# Antibody Recognition of a Fatty Acid Kinase Subunit A-like Domain

The target is a fatty acid kinase subunit A-like C-terminal domain-containing protein from a marine sediment metagenome.

Target sequence: MTRAKSAVKSIEITRAVRSTQIKGLKIKKKQAIGLLDGDLVTAGDKTTDVLNQVLAKLNLDEAEVITIYQGADTKPAEAEKVSSTIREQHPQLQVEVVNGGQPHYHYIVSVE

Starting antibody Fv, numbered sequentially along each chain: VH: QVQLKESGPGLVAPSQSLSITCTVSGFSLSRANVNWVRQPPGKGLEWLGMIAKRGKTLYNSALKSRLSISKDNSKSQVFLKMNSLHTDDTARYYCARSWMSSAGYWGQGTTLTVSS VL: DIQMTQSPASLSASVGETVTITCRASGNLLIYVAWYQQKQGKSPQLLVYYADNLVDGVPSRFSGSGSGTQYSLKINSLQPEDFGSYYCQHLYSVHRTFGGGTKLEIK

Predicted structure:
Amino acid sequence: MTRAKSAVKSIEITRAVRSTQIKGLKIKKKQAIGLLDGDLVTAGDKTTDVLNQVLAKLNLDEAEVITIYQGADTKPAEAEKVSSTIREQHPQLQVEVVNGGQPHYHYIVSVE
Amino acid sequence: QVQLKESGPGLVAPSQSLSITCTVSGFSLSRANVNWVRQPPGKGLEWLGMIAKRGKTLYNSALKSRLSISKDNSKSQVFLKMNSLHTDDTARYYCARSWMSSAGYWGQGTTLTVSS
Amino acid sequence: DIQMTQSPASLSASVGETVTITCRASGNLLIYVAWYQQKQGKSPQLLVYYADNLVDGVPSRFSGSGSGTQYSLKINSLQPEDFGSYYCQHLYSVHRTFGGGTKLEIK
């Protein structure tokens, strides 16, 4: 079986538990951090800004579906704004939002 | 390999309509977003609109009432139509394929002159 | 609509100098910015995407930077082939607005 046309990418948005530096990226405790396929790729003050920065590292013109799993600590209004912004920025994508309820991870996002 | 080529009427009278065709090769329109951009002589670039791979269109709000973008995937063609032309619509018109949300691949452009 | 203000509108510099072109936006772009080069009589070409990513094949003397509402394109050690026009574009919202452009002339 050939692999799916677009490999699934996984994004995780959470907050740092300690200050550190990884690949030149200085991280403060409690700072929002973004992981792409397990690799730390960006950090910032707001979880939503960090999510957008991780998404910007992907060629979303080639993607079909984004699924956003909102965490237990994420307000529904924030998740709705995130999803509506993505739909405006990427009119070619199908955007799905799921109440994931996961602790610690404000967002888990699959891109396929 | 990726190529885009614009073709249009060259000269059109005011108040008439414009139709420009972008013919593409080296990629499938069903898998790509295509932008339209124009540049008046000696002026800067102006984004006109985009048609997404699944057919959704976005338009420059200042021109939206006069613009229509469509495509035919089987013919590898994207169409720009603009109604109620003014002399201010004189410009070089480009189509460009998106890459990383940016206009990554450009056609050579075609010149439209709107003159009585 | 987010407005883009590009400066300077024109710039003269000598070979070997470093130049910086700036774009300011009326709203936060979250690094959704591209930079283009257009040589006279030619189509634009993408140089930088998502604020600081250099397109493959673009010389390393070009770099993009910025965040929030302010973004810059820097050209180190200017070469004769670098003259032409430069444009920023935001990609944050449905209206993918270009900056007004900067015409770079070599002294």

All structures and binding effects described here are computational predictions, not laboratory measurements.

## 1. Heavy-chain S98T and light-chain L30Y

Heavy-chain S98, in CDR-H3, grazes target D61, while light-chain L30, in CDR-L1, rests against target D49 and N52. Per the model, swapping them to threonine and tyrosine probably impairs recognition severely. No reliable binding arrangement emerges, so the starting design remains the parent sequence. Both swaps add bulk, and either could crowd the interface.

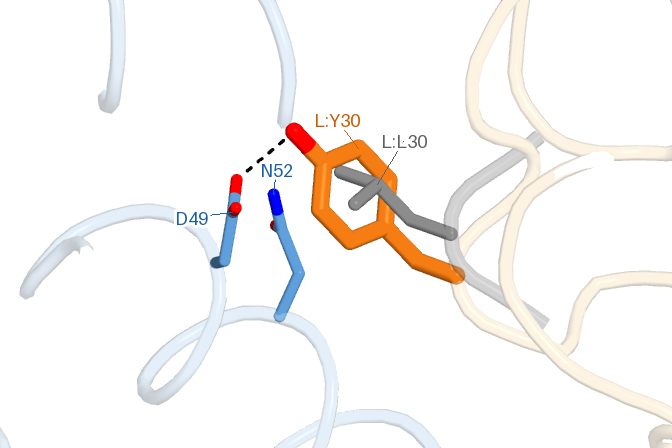
Light-chain L30Y near target D49 and N52, with the old side chain gray, the new one orange and target residues blue. In every panel, a dashed line is a polar contact in that particular model; the text follows the consensus of the predictions, so the two can differ.

## 2. Heavy-chain S98R and light-chain I31L

Heavy-chain S98 lies at the edge of target D61, and light-chain I31, in CDR-L1, contacts target Q53 and A56. When S98R and I31L are introduced, the predicted complex is far weaker. The model again cannot place the antibody with confidence. Arginine might pair with aspartate, but its length or the altered branching of leucine may spoil the fit.

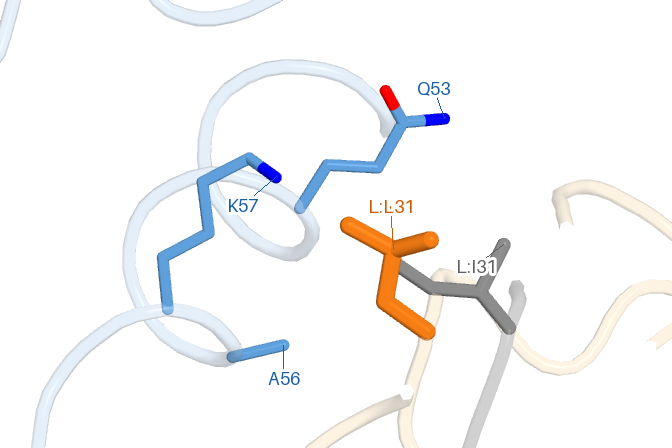
Light-chain I31L with target Q53, A56 and K57.

## 3. Heavy-chain S101I and light-chain I31M

Heavy-chain S101, in CDR-H3, hydrogen-bonds through its backbone to target D61, and light-chain I31 meets target Q53 and A56. For the S101I/I31M mutant, predicted binding strength shrinks sharply. Its placement is too uncertain to interpret. A bulky hydrophobic group may be unwelcome beside the aspartate, although the methionine could also be responsible.

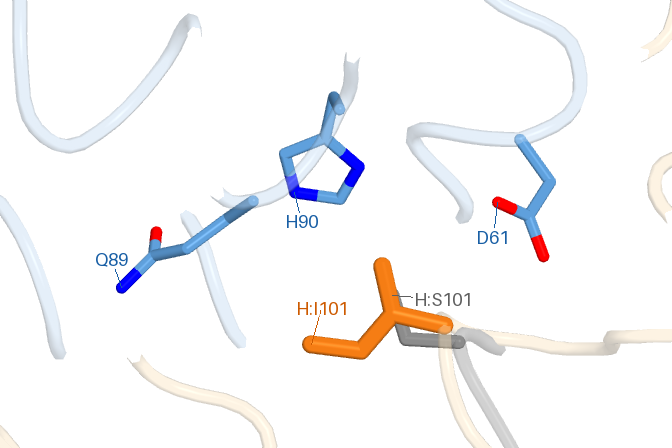
Heavy-chain S101I with target D61, Q89 and H90.

## 4. Heavy-chain L58Y and light-chain Y92M

Heavy-chain L58, in CDR-H2, lies against target P91. Light-chain Y92, in CDR-L3, makes a backbone hydrogen bond to target Q89. Per the model, L58Y with Y92M probably enhances recognition greatly, and this mutant becomes the parent sequence.

The new tyrosine keeps the proline contact, while the methionine nestles against Q89. Light-chain Y32 gains packing and a hydrogen bond with target H90, and light-chain S93 reaches target E88, although heavy-chain N33, M50 and A52 lose contacts. Aromatic rings pair well with proline, and flexible methionine may let the light chain settle differently. Neither swap can be credited alone.

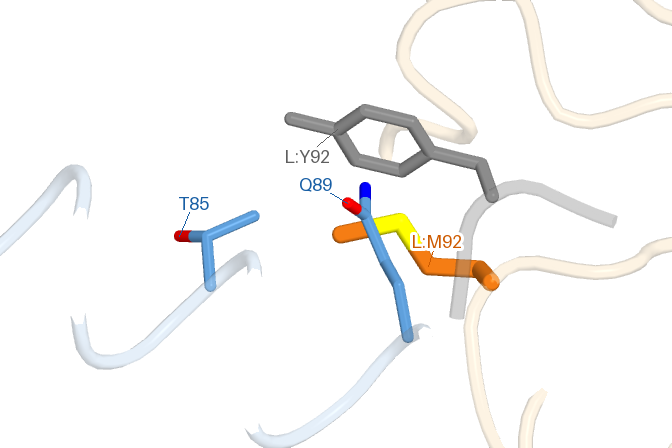
Light-chain Y92M with target T85 and Q89.

## 5. Light-chain Y32D

Light-chain Y32, in CDR-L1, both leans on and hydrogen-bonds to target Q89 and H90. When Y32D is introduced, the modelled complex is much weaker, and the swap is dropped. No dependable docking remains. Aspartate probably lacks the reach and broad surface that let tyrosine serve both residues, and it adds a charge that is costly to bury.

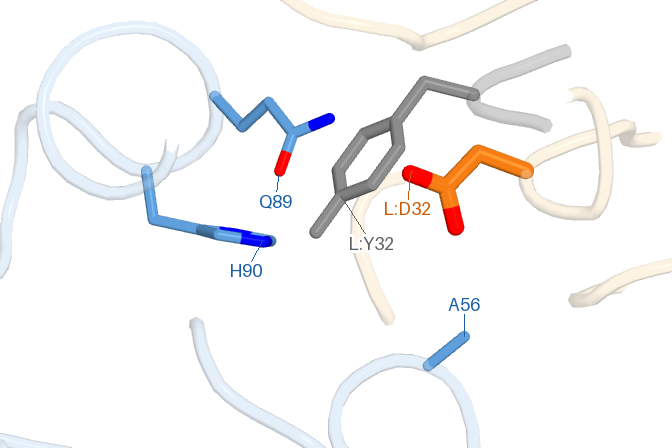
Light-chain Y32D with target A56, Q89 and H90.

## 6. Light-chain M92H and S93N

In CDR-L3, M92 rests on target Q89 and S93 on target E88. For the M92H/S93N mutant, computed binding strength falls steeply, so the parent sequence stands. Asparagine retains the E88 contact, but histidine only skims Q89, and light-chain Y32 loses its hydrogen bond there. A rigid ring may fit this spot less well than methionine, though the asparagine could contribute.

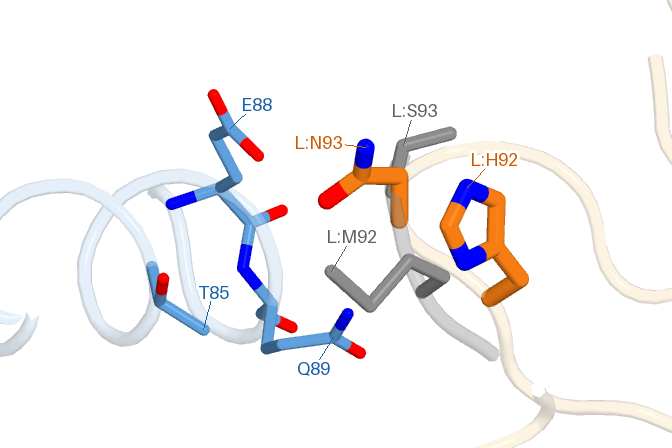
Light-chain M92H and S93N with target T85, E88 and Q89.

## 7. Heavy-chain R31N and W99T

Heavy-chain R31, in CDR-H1, brushes target D61, to which W99, in CDR-H3, makes a backbone hydrogen bond. Per the model, R31N with W99T probably damages recognition badly, and neither is kept. Both contacts survive, but heavy-chain K53 loses its bond to the D61 backbone, and light-chain contacts with target E88 and Q89 erode. Tryptophan may brace the loop, or arginine may supply useful charge near the aspartate.

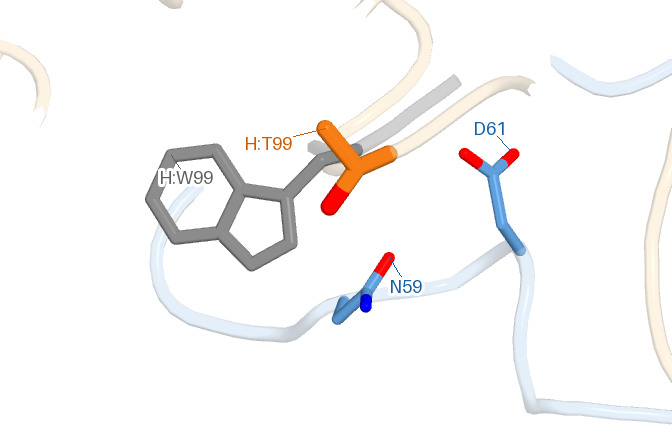
Heavy-chain W99T with target N59 and D61.

## 8. Heavy-chain R54F and Y58F

In the parent sequence's CDR-H2, R54 forms a salt bridge with target E64 and Y58 covers target P91. When both become phenylalanine, the predicted complex is about as tight as before, and the parent sequence stays. F54 lies against E64 and F58 against P91, while heavy-chain K53 also loses its E64 salt bridge. Unless the swaps offset each other, these salt bridges and the tyrosine hydroxyl add little.

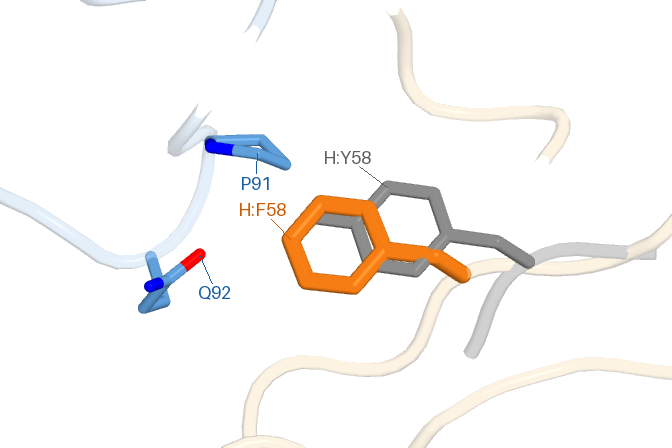
Heavy-chain Y58F with target P91 and Q92.

## 9. Light-chain Y49G

Light-chain Y49 is a framework residue in marginal contact with target A56. For the Y49G mutant, predicted binding strength shrinks, and tyrosine is retained. Glycine makes no lasting target contact, and packing is lost between light-chain Y32 and target H90 and between light-chain S93 and target E88. The ring probably supports the neighboring loops.

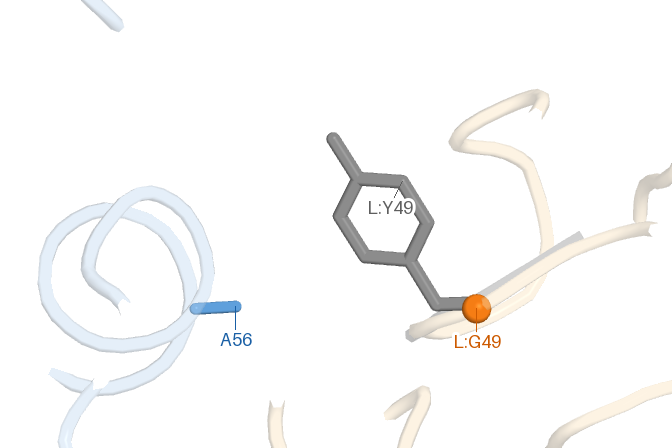
Light-chain Y49G with target A56.

## 10. Heavy-chain R54T

Heavy-chain R54 pairs with the charge of target E64. Per the model, R54T probably leaves recognition intact, and the parent sequence is unchanged. Threonine has no persistent contact with the target. Together with the phenylalanine mutant, this suggests that the salt bridge is dispensable, perhaps because water competes well for both charges.

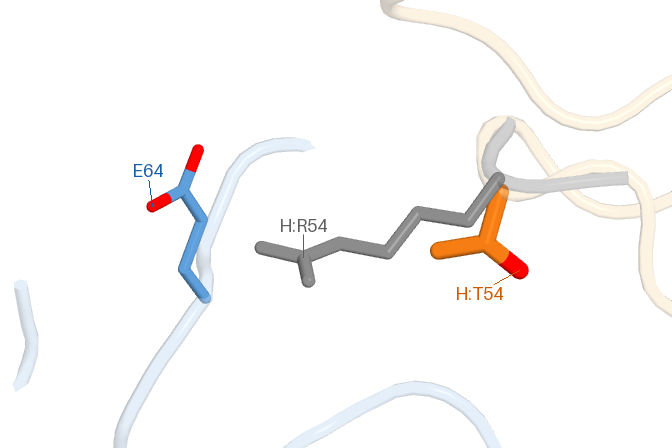
Heavy-chain R54T with target E64.

## 11. Heavy-chain M100Y

Heavy-chain M100, in CDR-H3, lies against target L58 and N59, and its backbone hydrogen-bonds to target N59 and D61. When M100Y is introduced, the predicted complex is tighter, making this mutant the parent sequence. Tyrosine preserves those interactions, and light-chain L30 gains a backbone hydrogen bond to target N52. The broad, rigid ring may cover this target loop better than methionine does.

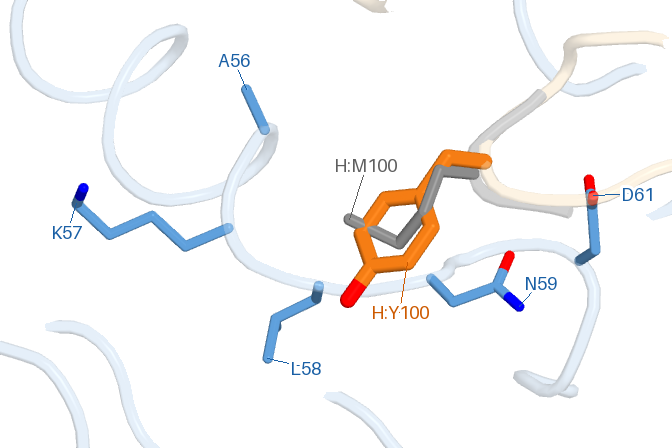
Heavy-chain M100Y with target A56, K57, L58, N59 and D61.

## 12. Heavy-chain S101V

Heavy-chain S101 offers a backbone hydrogen bond to target D61. For the S101V mutant, modelled binding strength drops markedly, so serine stays. That bond persists, while the one between light-chain L30 and target N52 disappears. The contacts hardly explain so large a loss. Taken with the earlier isoleucine mutant, it suggests that branched hydrophobic side chains fit poorly here.

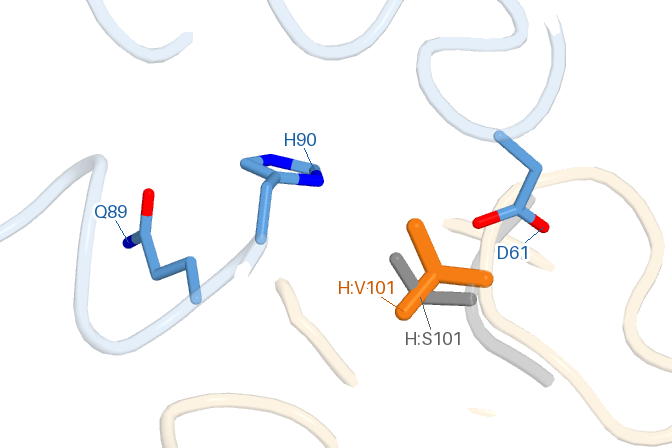
Heavy-chain S101V with target D61, Q89 and H90.

## 13. Heavy-chain K53L and R97W

Heavy-chain K53, in CDR-H2, hydrogen-bonds to the backbone of target D61 and A63 and forms a salt bridge with target E64. R97, in CDR-H3, grazes target E62. Per the model, K53L with R97W probably impairs recognition severely, and both are discarded.

Leucine merely rests against E64, and tryptophan makes no stable target contact. New contacts from heavy-chain N33, Y58 and S98 do not compensate. Losing lysine's backbone bonds is a plausible cause, but both swaps remove positive charge beside an acidic stretch.

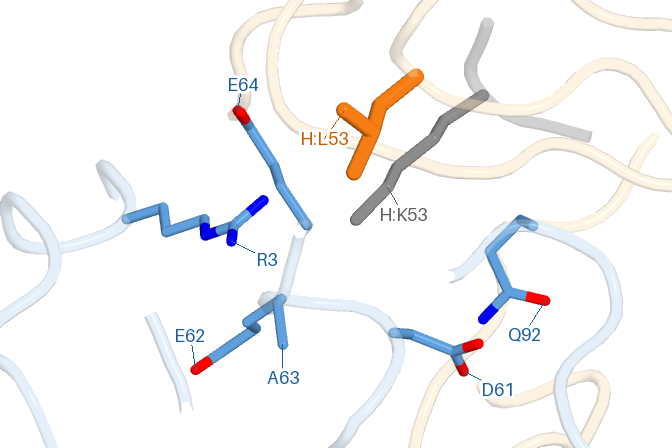
Heavy-chain K53L with target D61, E62, A63, E64 and Q92.

## 14. Heavy-chain Y100R and light-chain L91N

Heavy-chain Y100 covers target L58 and N59, with backbone bonds to target N59 and D61. Light-chain L91, in CDR-L3, skims target Q89. When Y100R and L91N are introduced, the computed complex is weaker, and the parent sequence holds.

Asparagine stays peripheral. Arginine loses the L58 contact and the N59 bond, and heavy-chain K53, W99 and S101 lose bonds to D61, despite heavy-chain gains at target P91 and Q92. Position 100 may need a less polar side chain to seat the loop, though L91N could share the blame.

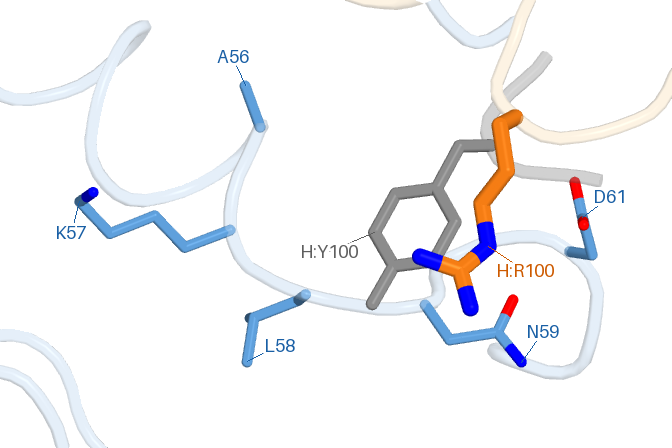
Heavy-chain Y100R with target A56, K57, L58, N59 and D61.

## 15. Heavy-chain A52V and light-chain V55A

Heavy-chain A52, in CDR-H2, touches target Q92, whereas light-chain V55, in CDR-L2, has no regular target contact. For the A52V/V55A mutant, predicted binding strength grows, and both swaps enter the parent sequence.

The new valine spans target P91 and Q92, while the alanine stays clear of the target. Light-chain V94 gains a backbone-to-backbone hydrogen bond with target E88, and light-chain Y32 loses its bond to target Q89. Fuller packing at the proline is a reasonable explanation, but an indirect effect of V55A remains possible.

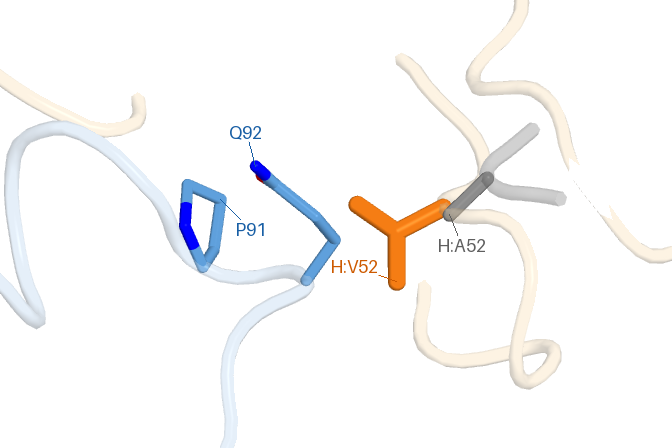
Heavy-chain A52V with target P91 and Q92.

## 16. Light-chain L30F

Light-chain L30 hydrogen-bonds through its backbone to target N52. Per the model, L30F probably impairs recognition, so leucine remains. Phenylalanine loses that bond and only brushes target D49, N52 and Q89, although light-chain Y32 regains its bond to Q89. As the earlier tyrosine mutant hinted, an aromatic ring may sit awkwardly against this polar helix surface.

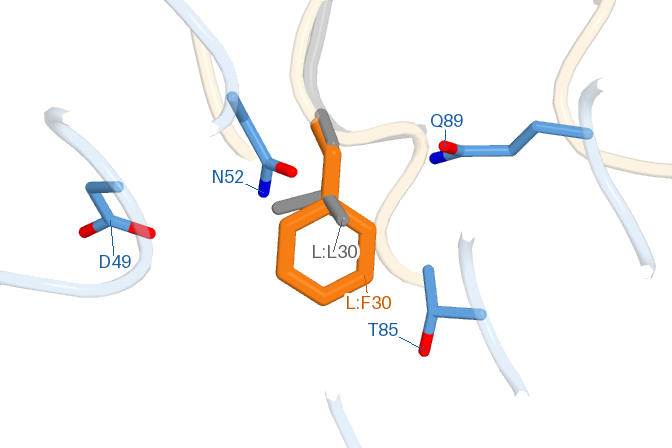
Light-chain L30F with target D49, N52, T85 and Q89.

## What the predictions favor

The best design is mutant 15, carrying heavy-chain A52V, L58Y and M100Y and light-chain V55A and Y92M. Its interface is confidently modelled, and it is predicted to bind far better than the starting antibody.

Final sequence: VH: QVQLKESGPGLVAPSQSLSITCTVSGFSLSRANVNWVRQPPGKGLEWLGMIVKRGKTYYNSALKSRLSISKDNSKSQVFLKMNSLHTDDTARYYCARSWYSSAGYWGQGTTLTVSS VL: DIQMTQSPASLSASVGETVTITCRASGNLLIYVAWYQQKQGKSPQLLVYYADNLADGVPSRFSGSGSGTQYSLKINSLQPEDFGSYYCQHLMSVHRTFGGGTKLEIK

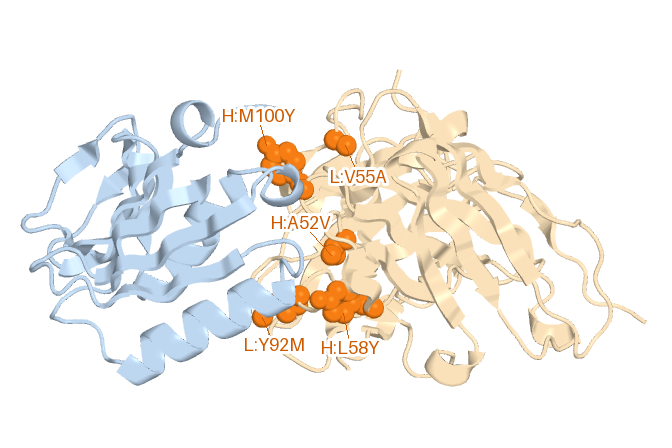
The final complex, with the target pale blue, the antibody pale orange and side chains that differ from the start as orange spheres.

Around target L58 to E64, the predictions favor backbone hydrogen bonds from heavy-chain residues 99 to 101 to D61, with tyrosine at 100 and a small serine at 101. Heavy-chain K53, which reaches the target backbone, appears worth keeping, whereas position 54 tolerates losing its charge.

Around target E88 to Q92, they favor tyrosine at light-chain 32 for both packing and hydrogen bonding. Methionine at light-chain 92, an aromatic ring at heavy-chain 58 and valine at heavy-chain 52 also suit this patch, though each arrives in a paired swap.

The predictions disfavor branched hydrophobic residues at heavy-chain 101, aromatic rings at light-chain 30, and stripping the ring from light-chain Y32 or Y49. Enlarging heavy-chain S98, shrinking heavy-chain W99 and replacing light-chain I31 also look risky, on evidence from paired swaps only.